Biochemist: The starting design is a nanobody against a cell wall-associated NlpC family hydrolase from Paenibacillus.

Target: MNQVLGTPYLWGGTTKAGFDCSGFILYVLKKFNVDDLPRTSQSQAKVGTPVAKENLRSGDLVFFNTFGNGISHAGIYLGDDQFAHSSSSKGVSISKLSERYYKDRYVTARRVVDKESYLSMVN

Nanobody: QVQLVESGGGLVQAEGSLRLSCLVSGDLYGDYRLGWYRQAPGKQREFVARIFIVGITEYADSVRGRFTISKDNSKKTLYLQMGSLQPEDTAVYYCRLSAGRSYWGQGTQVTVSS

Modelled complex:
């Protein structure tokens, strides 16, 4: 059972006791053979292959500039304009990329789940 | 073509448990979500639970903590484990697959008696 929604934000957290934004990504993607991601969102934004917003698929990482000084937040795309993330205000929650706050702060996306692993999520 | 067939509905006493199944047939490609919705007589169809292909789950507030959604990819089956059932849970339960468009099952009746 993968019930993580509502888990509180915890700086440095990587477990169900609490997650920060990049720690949540590590936790979710571990099950898909992605075990070599960097610890910070800024570093995570530099790995894998870049993905245009119109080509996003579930499991792709999305990155935001929430403070005005570079990458400061990250989430996992779920399909249908939605992404999951751990934020300091809400903990683990689902938001839409088209919501004004995230739309205005969107920077880039990265694909780190290979095709084989993606197909096993679908199948 | 995607087809959805629900089963497992029936009559159950209050505080009882029931597990619904939804067999998903057809070719699945790309991002989809699987979920359960329900409709009581005279009411609008409402969201119950959904699961994303990455495994993250979401629940309506009215069922959180009592219902559990899961899927078994090897059996092509979506489940809804319903516990602590109350008469207010009485409804036709529908399986839904969303992938650009929605596919719906025919529904299975759940009746919770007091």
């Amino acid at each position: 059972m993968n019930q993580v929604l509502g888990t509180p934000y915890l700086w440095g957290g990587t477990t169900k006791a609490g997650f920060d934004c990049s720690g949540f990504i590590l936790y979710v993607l571990k099950k898909f053979n992605v075990d070599d991601l960097p610890r910070t969102s800024q570093s995570q934004a530099k790995v894998g292959t870049p993905v245009a917003k119109e080509n996003l698929r579930s499991g792709d990482l999305v990155f935001f500039n929430t403070f005005g000084n570079g990458i400061s937040h990250a989430g996992i795309y779920l399909g249908d304009d939605q992404f999951a993330h751990s934020s300091s205000s809400k903990g683990v929650s689902i938001s839409k990329l088209s919501e004004r706050y995230y739309k205005d702060r969107y920077v880039t996306a990265r694909r780190v789940v290979d095709k084989e692993s993606y197909l096993s999520m679908v199948n | 073509q995607v087809q959805l067939v629900e089963s497992g509905g029936g009559l159950v006493q209050a505080e009882g448990s029931l597990r619904l199944s939804c067999l998903v047939s057809g070719d699945l490609y790309g991002d989809y979500r699987l979920g359960w919705y329900r409709q009581a007589p005279g009411k609008q169809r409402e969201f119950v639970a959904r699961i994303f292909i990455v495994g993250i789950t979401e629940y309506a507030d009215s069922v959180r903590g009592r219902f559990t959604i899961s899927k078994d990819n090897s059996k092509k089956t979506l489940y809804l484990q319903m516990g602590s059932l109350q008469p207010e849970d009485t409804a036709v339960y529908y399986c839904r697959l969303s992938a650009g468009r929605s596919y719906w099952g025919q529904g299975t009746q759940v009746t919770v008696s007091s």

How does it sit?

Structural biologist: All structures and binding effects here are computed, not measured. Numbering is sequential along each chain, without an antibody scheme.

In the binder's CDR1 loop, Asp31 hydrogen-bonds to target Ser58 and Tyr118, Tyr32 meets target Val122, and Arg33 forms a salt bridge with target Asp80. CDR2 lays Phe52 against target Leu78 and Ile94, Ile53 against target Ser58, Tyr118 and Met121, and Ile56 against target Leu5. Framework residues Lys71 and Asn73 hydrogen-bond to the backbone at the target's C-terminal end.

Biochemist: How does the first candidate fare, with Leu28Ala in CDR1 and Tyr59Arg in CDR2?

Structural biologist: It ranks lower, so the starting design remains the current lead. Leu28 only grazes target Val122, while Tyr59 rests on target Gln3. The mutant cannot be placed reliably, leaving its contacts unknown and the two mutations' effects unresolved.

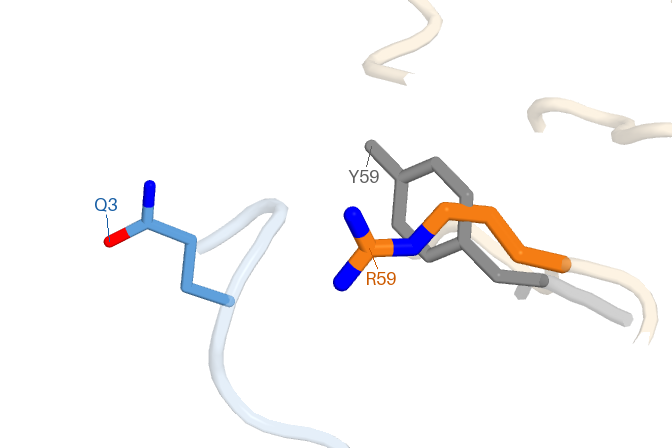
Tyr59Arg beside target Gln3, with the old side chain gray, the new one orange and target residues blue. Only one of the repeated predictions is pictured each time, with dashes for its possible hydrogen bonds; the discussion ignores those that don't recur across predictions.

Biochemist: What about Gly55Arg in CDR2 with Ser98Trp in CDR3?

Structural biologist: That is a predicted gain, and it becomes the current lead. Neither original residue has a steady target contact. Now Arg55 hydrogen-bonds to the backbone of target Met121, and Trp98 both lies against and hydrogen-bonds to target Asp80, which suits a broad ring carrying an NH donor. Either mutation could be responsible.

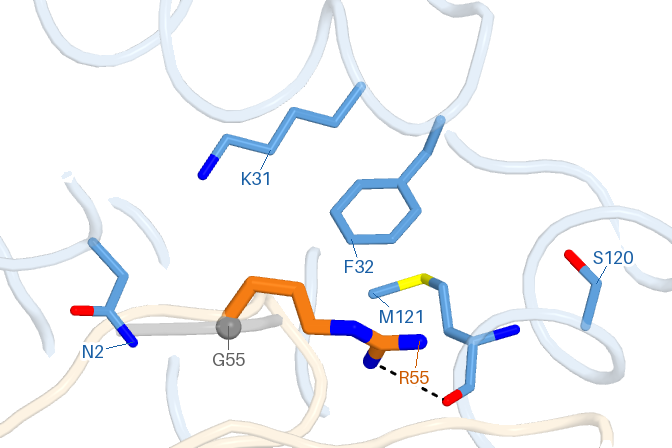
Gly55Arg with target Asn2, Lys31, Phe32, Ser120 and Met121.

Biochemist: And Asp31Gln, in CDR1?

Structural biologist: It ranks far lower. Gln31 still reaches target Arg57 and bonds to the backbone of target Leu56 and Ser58, but loses aspartate's hydrogen bonds to target Tyr118 and the Ser58 side chain. Binder Tyr32 also stops resting on target Val122. The longer, neutral side chain seems to fit this polar network poorly.

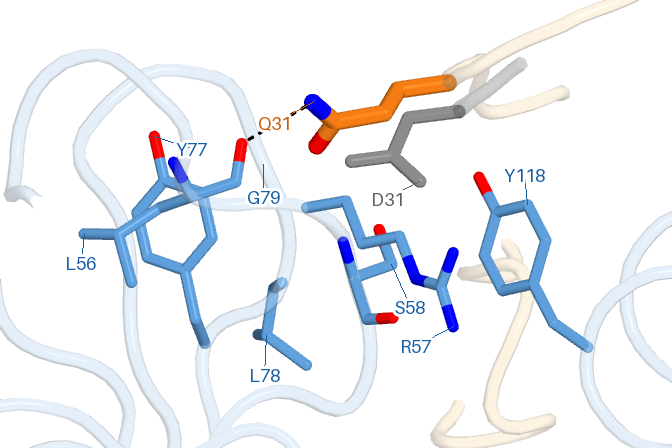
Asp31Gln among target Leu56, Arg57, Ser58 and Tyr118.

Biochemist: How does Asp31Ser do at the same position?

Structural biologist: It is a large predicted loss, with no dependable binding arrangement to inspect. Serine is probably too short to bridge target Ser58 and Tyr118 as aspartate does. Like glutamine, it also removes a negative charge beside target Arg57. Asp31 stays.

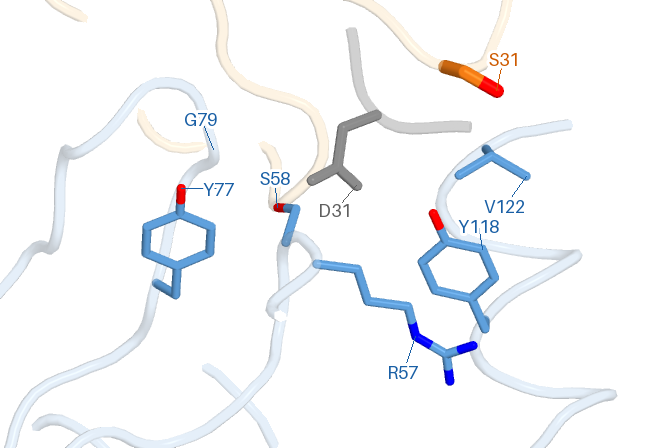
Asp31Ser with target Arg57, Ser58, Tyr118 and neighbours.

Biochemist: What happens with Ile56Tyr and Thr57Asn together in CDR2?

Structural biologist: The pair underperforms badly in silico. In the current lead, Ile56 nestles against target Val4, Leu5 and Phe24, and Thr57 hydrogen-bonds to the backbone of target Asn2. The mutant's placement is uncertain. Tyrosine may be too bulky for that hydrophobic patch, though Asn57 could contribute.

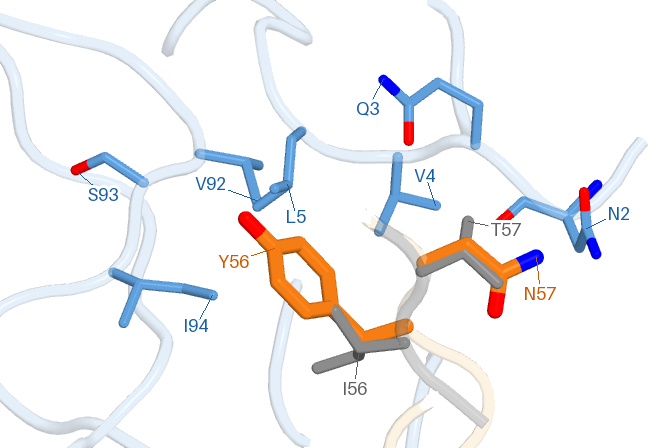
Ile56Tyr and Thr57Asn laid onto the earlier design's pose, near target Asn2, Gln3, Val4 and Leu5.

Biochemist: And Arg33Pro in CDR1, combined with the reversion Arg55Gly?

Structural biologist: This candidate ranks far below the current lead. It removes the side chains that pair with target Asp80 and bond to the backbone of target Met121, and no trustworthy pose emerges. Proline might also distort CDR1, since it restricts the backbone and lacks an amide hydrogen, but this comparison cannot separate the causes.

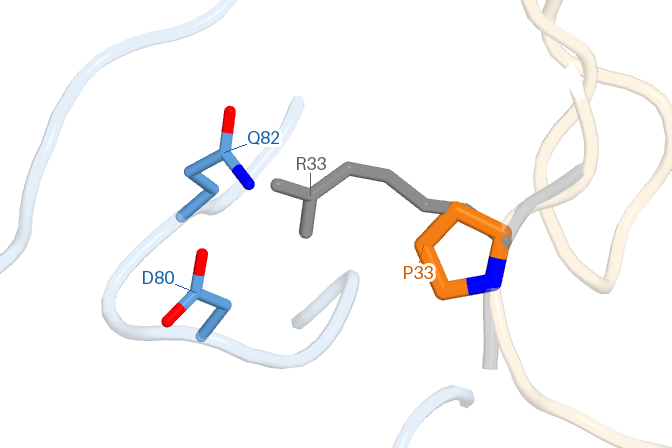
Arg33Pro overlaid on the earlier design's pose, with target Asp80 and Gln82.

Biochemist: What does Ile56Asn do alone?

Structural biologist: It is predicted to be severely damaging. Asparagine is close to isoleucine in size, but offers a polar amide where target Val4, Leu5 and Phe24 present hydrocarbon. The site therefore appears to need hydrophobicity, although the mutant's pose is too uncertain to show new contacts.

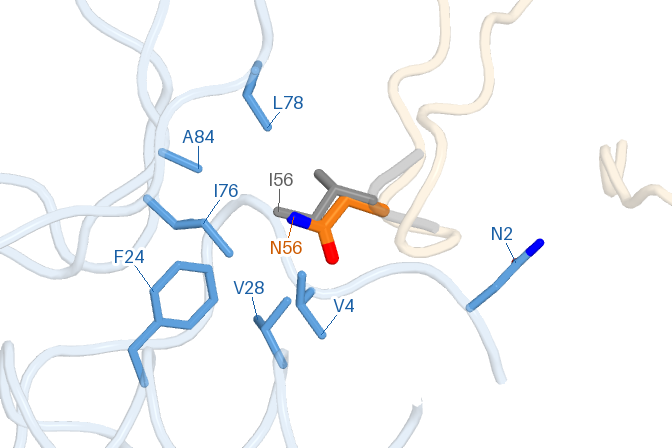
Ile56Asn superimposed on the earlier design's pose, near target Val4, Phe24, Val28 and Leu78.

Biochemist: How about Tyr29Trp in CDR1?

Structural biologist: It ranks lower. Tyr29 just brushes target Tyr118, whereas the larger tryptophan settles against target Leu119. Meanwhile, binder Val54 and Arg55 lose their contacts with target Met121, so the new contact may come at the expense of the fit elsewhere.

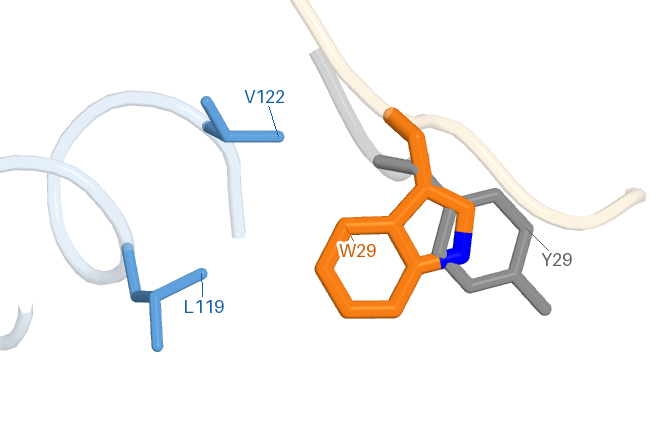
Tyr29Trp beside target Leu119 and Val122.

Biochemist: And Ile53Val in CDR2?

Structural biologist: It is predicted to be tolerated, ranking about level, so the current lead keeps isoleucine. Valine retains target Ser58 and Met121 and trades target Tyr118 for Val122. Binder Asp31 loses its bonds to target Tyr118 but picks up contact with target Gly79. A slightly smaller branched hydrophobe apparently serves this surface about as well.

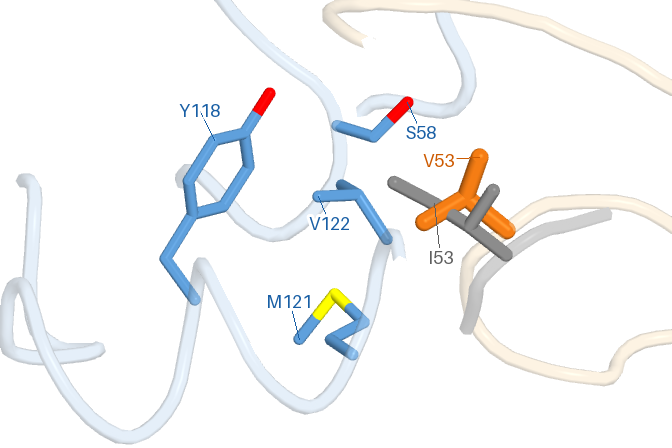
Ile53Val with target Ser58, Tyr118, Met121 and Val122.

Biochemist: What comes of Arg33Thr in CDR1 plus Glu58Asp in CDR2?

Structural biologist: It outperforms the current lead in silico, and both mutations carry forward. Thr33 gives up the salt bridge to target Asp80 without a replacement, while the shorter Asp58 still touches target Leu5. Elsewhere, binder Arg50 gains a hydrogen bond to target Gln82, and Thr57 pairs backbone to backbone with target Asn2. Those bonds may explain the gain, though neither mutation can be credited alone. The salt bridge looks dispensable here.

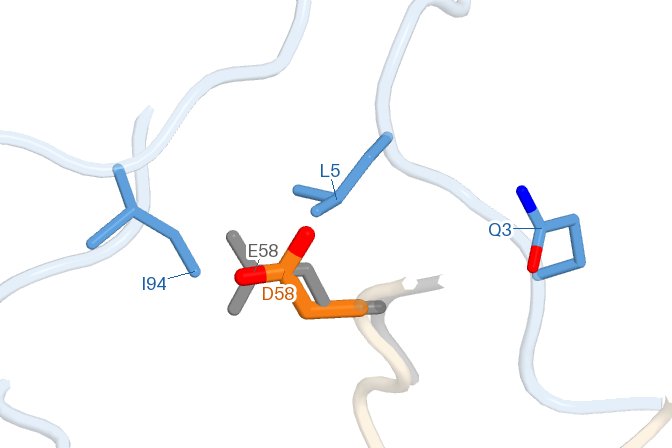
Glu58Asp near target Gln3, Leu5 and Ile94.

Biochemist: On that background, what about Ile56Thr and Tyr59Phe in CDR2?

Structural biologist: They bring a large predicted loss. The pose shifts: Thr56 meets target Leu78 instead of Val4 and Leu5, and Phe59 lacks tyrosine's contact with target Gln3. Binder Arg50 gains a salt bridge to target Asp80, but Tyr32 lets go of target Val122. Added polarity at position 56 is a plausible cause, as is the missing hydroxyl at 59.

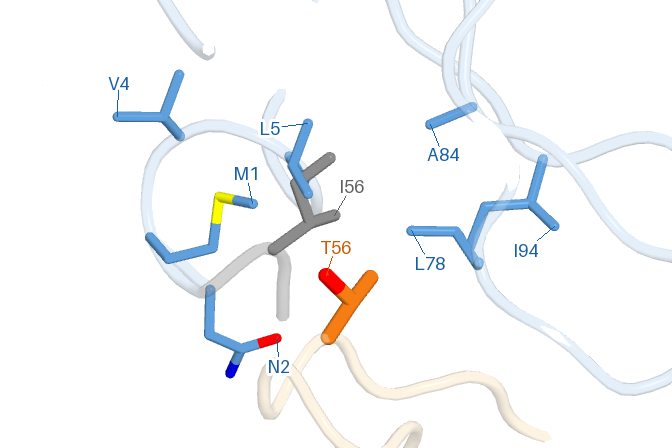
Ile56Thr among target Val4, Leu5, Leu78 and neighbours.

Biochemist: And Ile56Trp with Thr57Ile?

Structural biologist: That candidate also ranks far lower. Trp56 spreads across target Met1, Asn2, Leu5, Leu78 and Ala84, while Ile57, lacking threonine's hydroxyl, bonds to target Asn2 only through its own backbone. The binder shifts, again separating Tyr32 from target Val122. My inference is that accommodating the big ring displaces CDR1, though Ile57 may share the blame.

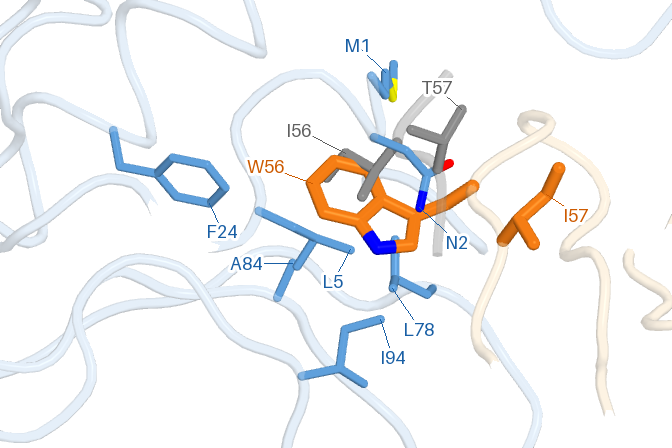
Ile56Trp and Thr57Ile with target Met1, Asn2, Leu5, Leu78 and Ala84.

Biochemist: What does Gly100Arg do in CDR3?

Structural biologist: It is predicted to be advantageous and joins the current lead. Neither glycine nor arginine makes a lasting target contact here, so the contacts do not explain the improvement.

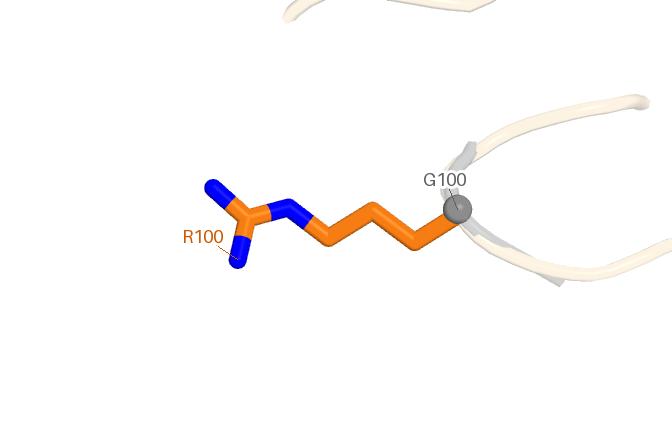
Gly100Arg, with no target residue close enough to be drawn.

Biochemist: How does Arg55Gly fare by itself, in CDR2?

Structural biologist: It ranks higher and is kept. By now Arg55 only skims target Asn2, Phe32, Ser120 and Met121, whereas Gly55 makes a backbone hydrogen bond to target Asn2. Glycine's flexibility may help the loop settle in this background. That hints that Trp98 drove the earlier gain with Gly55Arg, and Pro33 the earlier loss with Arg55Gly, although the surrounding sequence has since changed.

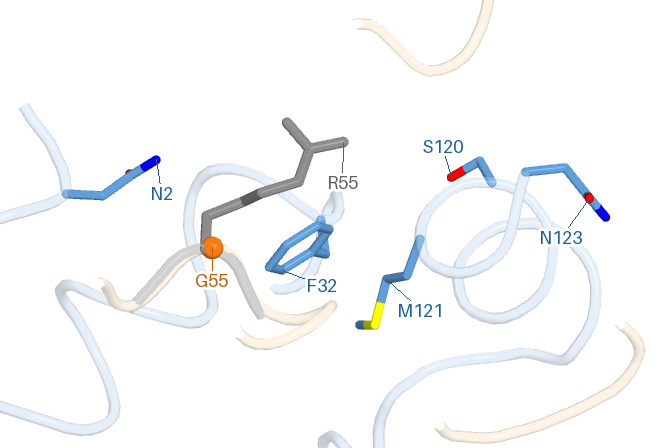
Arg55Gly near target Asn2, Phe32, Ser120, Met121 and Asn123.

Biochemist: Back in CDR1, what about Tyr32Ile?

Structural biologist: The predicted loss is large. Tyr32 leans on target Val122 and hydrogen-bonds to its backbone, while isoleucine holds no steady contact. It is hydrophobic, but presumably lacks the reach and the hydroxyl this site calls for.

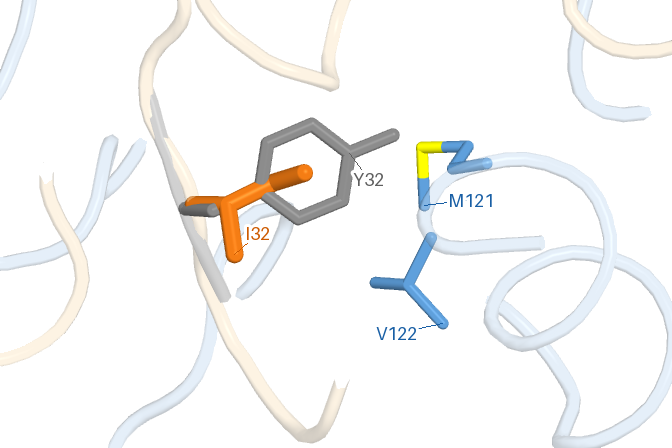
Tyr32Ile beside target Met121 and Val122.

Biochemist: And Tyr32Leu?

Structural biologist: It underperforms heavily in silico too. Leucine likewise fails to engage target Val122, and binder Asn73 loses its bond to the backbone of target Asn123. New contacts from Asp31 to target Gly79 and from Thr57 to target Asn2 apparently cannot compensate. Different branching does not rescue an aliphatic side chain here.

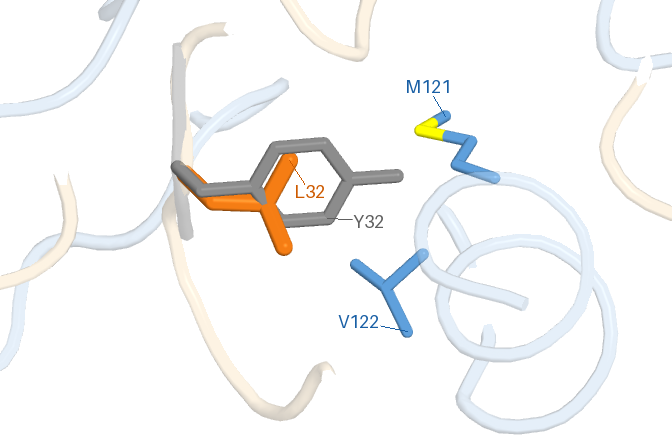
Tyr32Leu with target Met121 and Val122.

Biochemist: What happens with Tyr32Asp plus Trp98Phe in CDR3?

Structural biologist: Together they are predicted to be highly damaging. Asp32 loses tyrosine's hold on target Val122, and Phe98 loses tryptophan's on target Asp80. Aspartate is short and ordinarily cannot donate a side-chain hydrogen bond, while phenylalanine lacks the indole NH. Either deficit could matter.

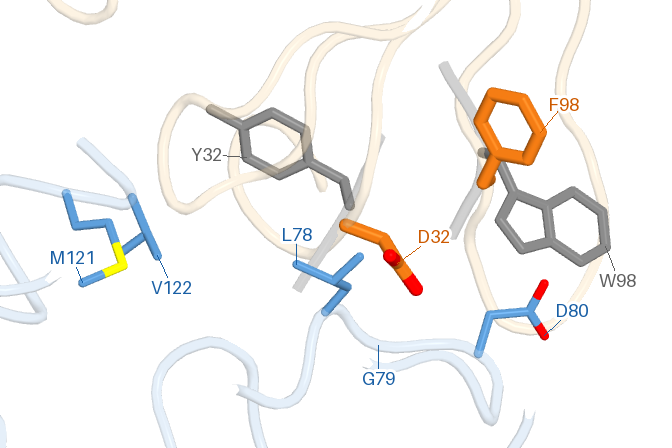
Tyr32Asp and Trp98Phe with target Leu78, Gly79, Asp80, Met121 and Val122.

Biochemist: And Asp58Glu in CDR2 with Trp98Gly?

Structural biologist: That ranks far lower, leaving the current lead unchanged. Glu58 keeps the contact with target Leu5, but Gly98 has no side chain to reach target Asp80. Hydrogen bonds from binder Arg50 to target Gln82 and from Asn73 to the backbone of target Met121 also disappear. Losing tryptophan is a likely cause, but the longer acid may contribute.

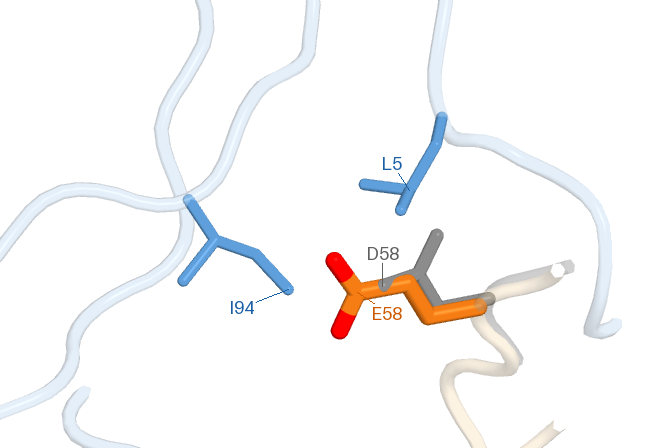
Asp58Glu beside target Leu5 and Ile94.

Biochemist: Which design comes out best overall?

Structural biologist: The one carrying Arg33Thr, Glu58Asp, Ser98Trp and Gly100Arg, with position 55 back at glycine. It ranks far higher than the start, and its interface is predicted with confidence.

Final design: QVQLVESGGGLVQAEGSLRLSCLVSGDLYGDYTLGWYRQAPGKQREFVARIFIVGITDYADSVRGRFTISKDNSKKTLYLQMGSLQPEDTAVYYCRLWARRSYWGQGTQVTVSS

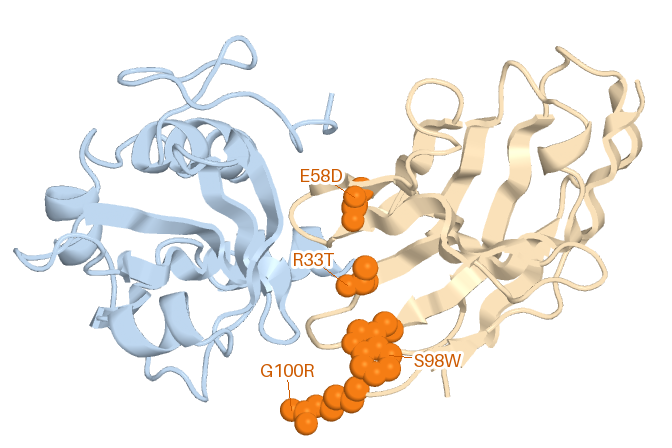
The whole final complex, with the target pale blue, the binder pale orange and side chains that differ from the start as orange spheres.

Biochemist: So what does this target want from a binder?

Structural biologist: The predictions favor a short acid at binder position 31, bonding to target Ser58 and Tyr118; tyrosine at 32, offering a ring and a hydroxyl to target Val122; and a compact hydrophobe, isoleucine, at 56 against target Val4 and Leu5. Single mutations support each of these. Position 53 accepts isoleucine or valine, and Phe52 covers target Leu78 and Ile94, though no candidate tests it.

They also favor Gly55 and Thr57 hydrogen-bonding to target Asn2, and Trp98 against target Asp80, with the evidence for 57 and 98 coming only from paired mutations. Thr33 with Asp58 is favored as a pair, and Arg100 for reasons the contacts leave open.

They argue against neutral replacements for Asp31, aliphatic ones for Tyr32, polar or bulky aromatic residues at 56, and probably proline at 33. Extra contact at one position offers no predicted benefit in the candidates where CDR1 loses its hold.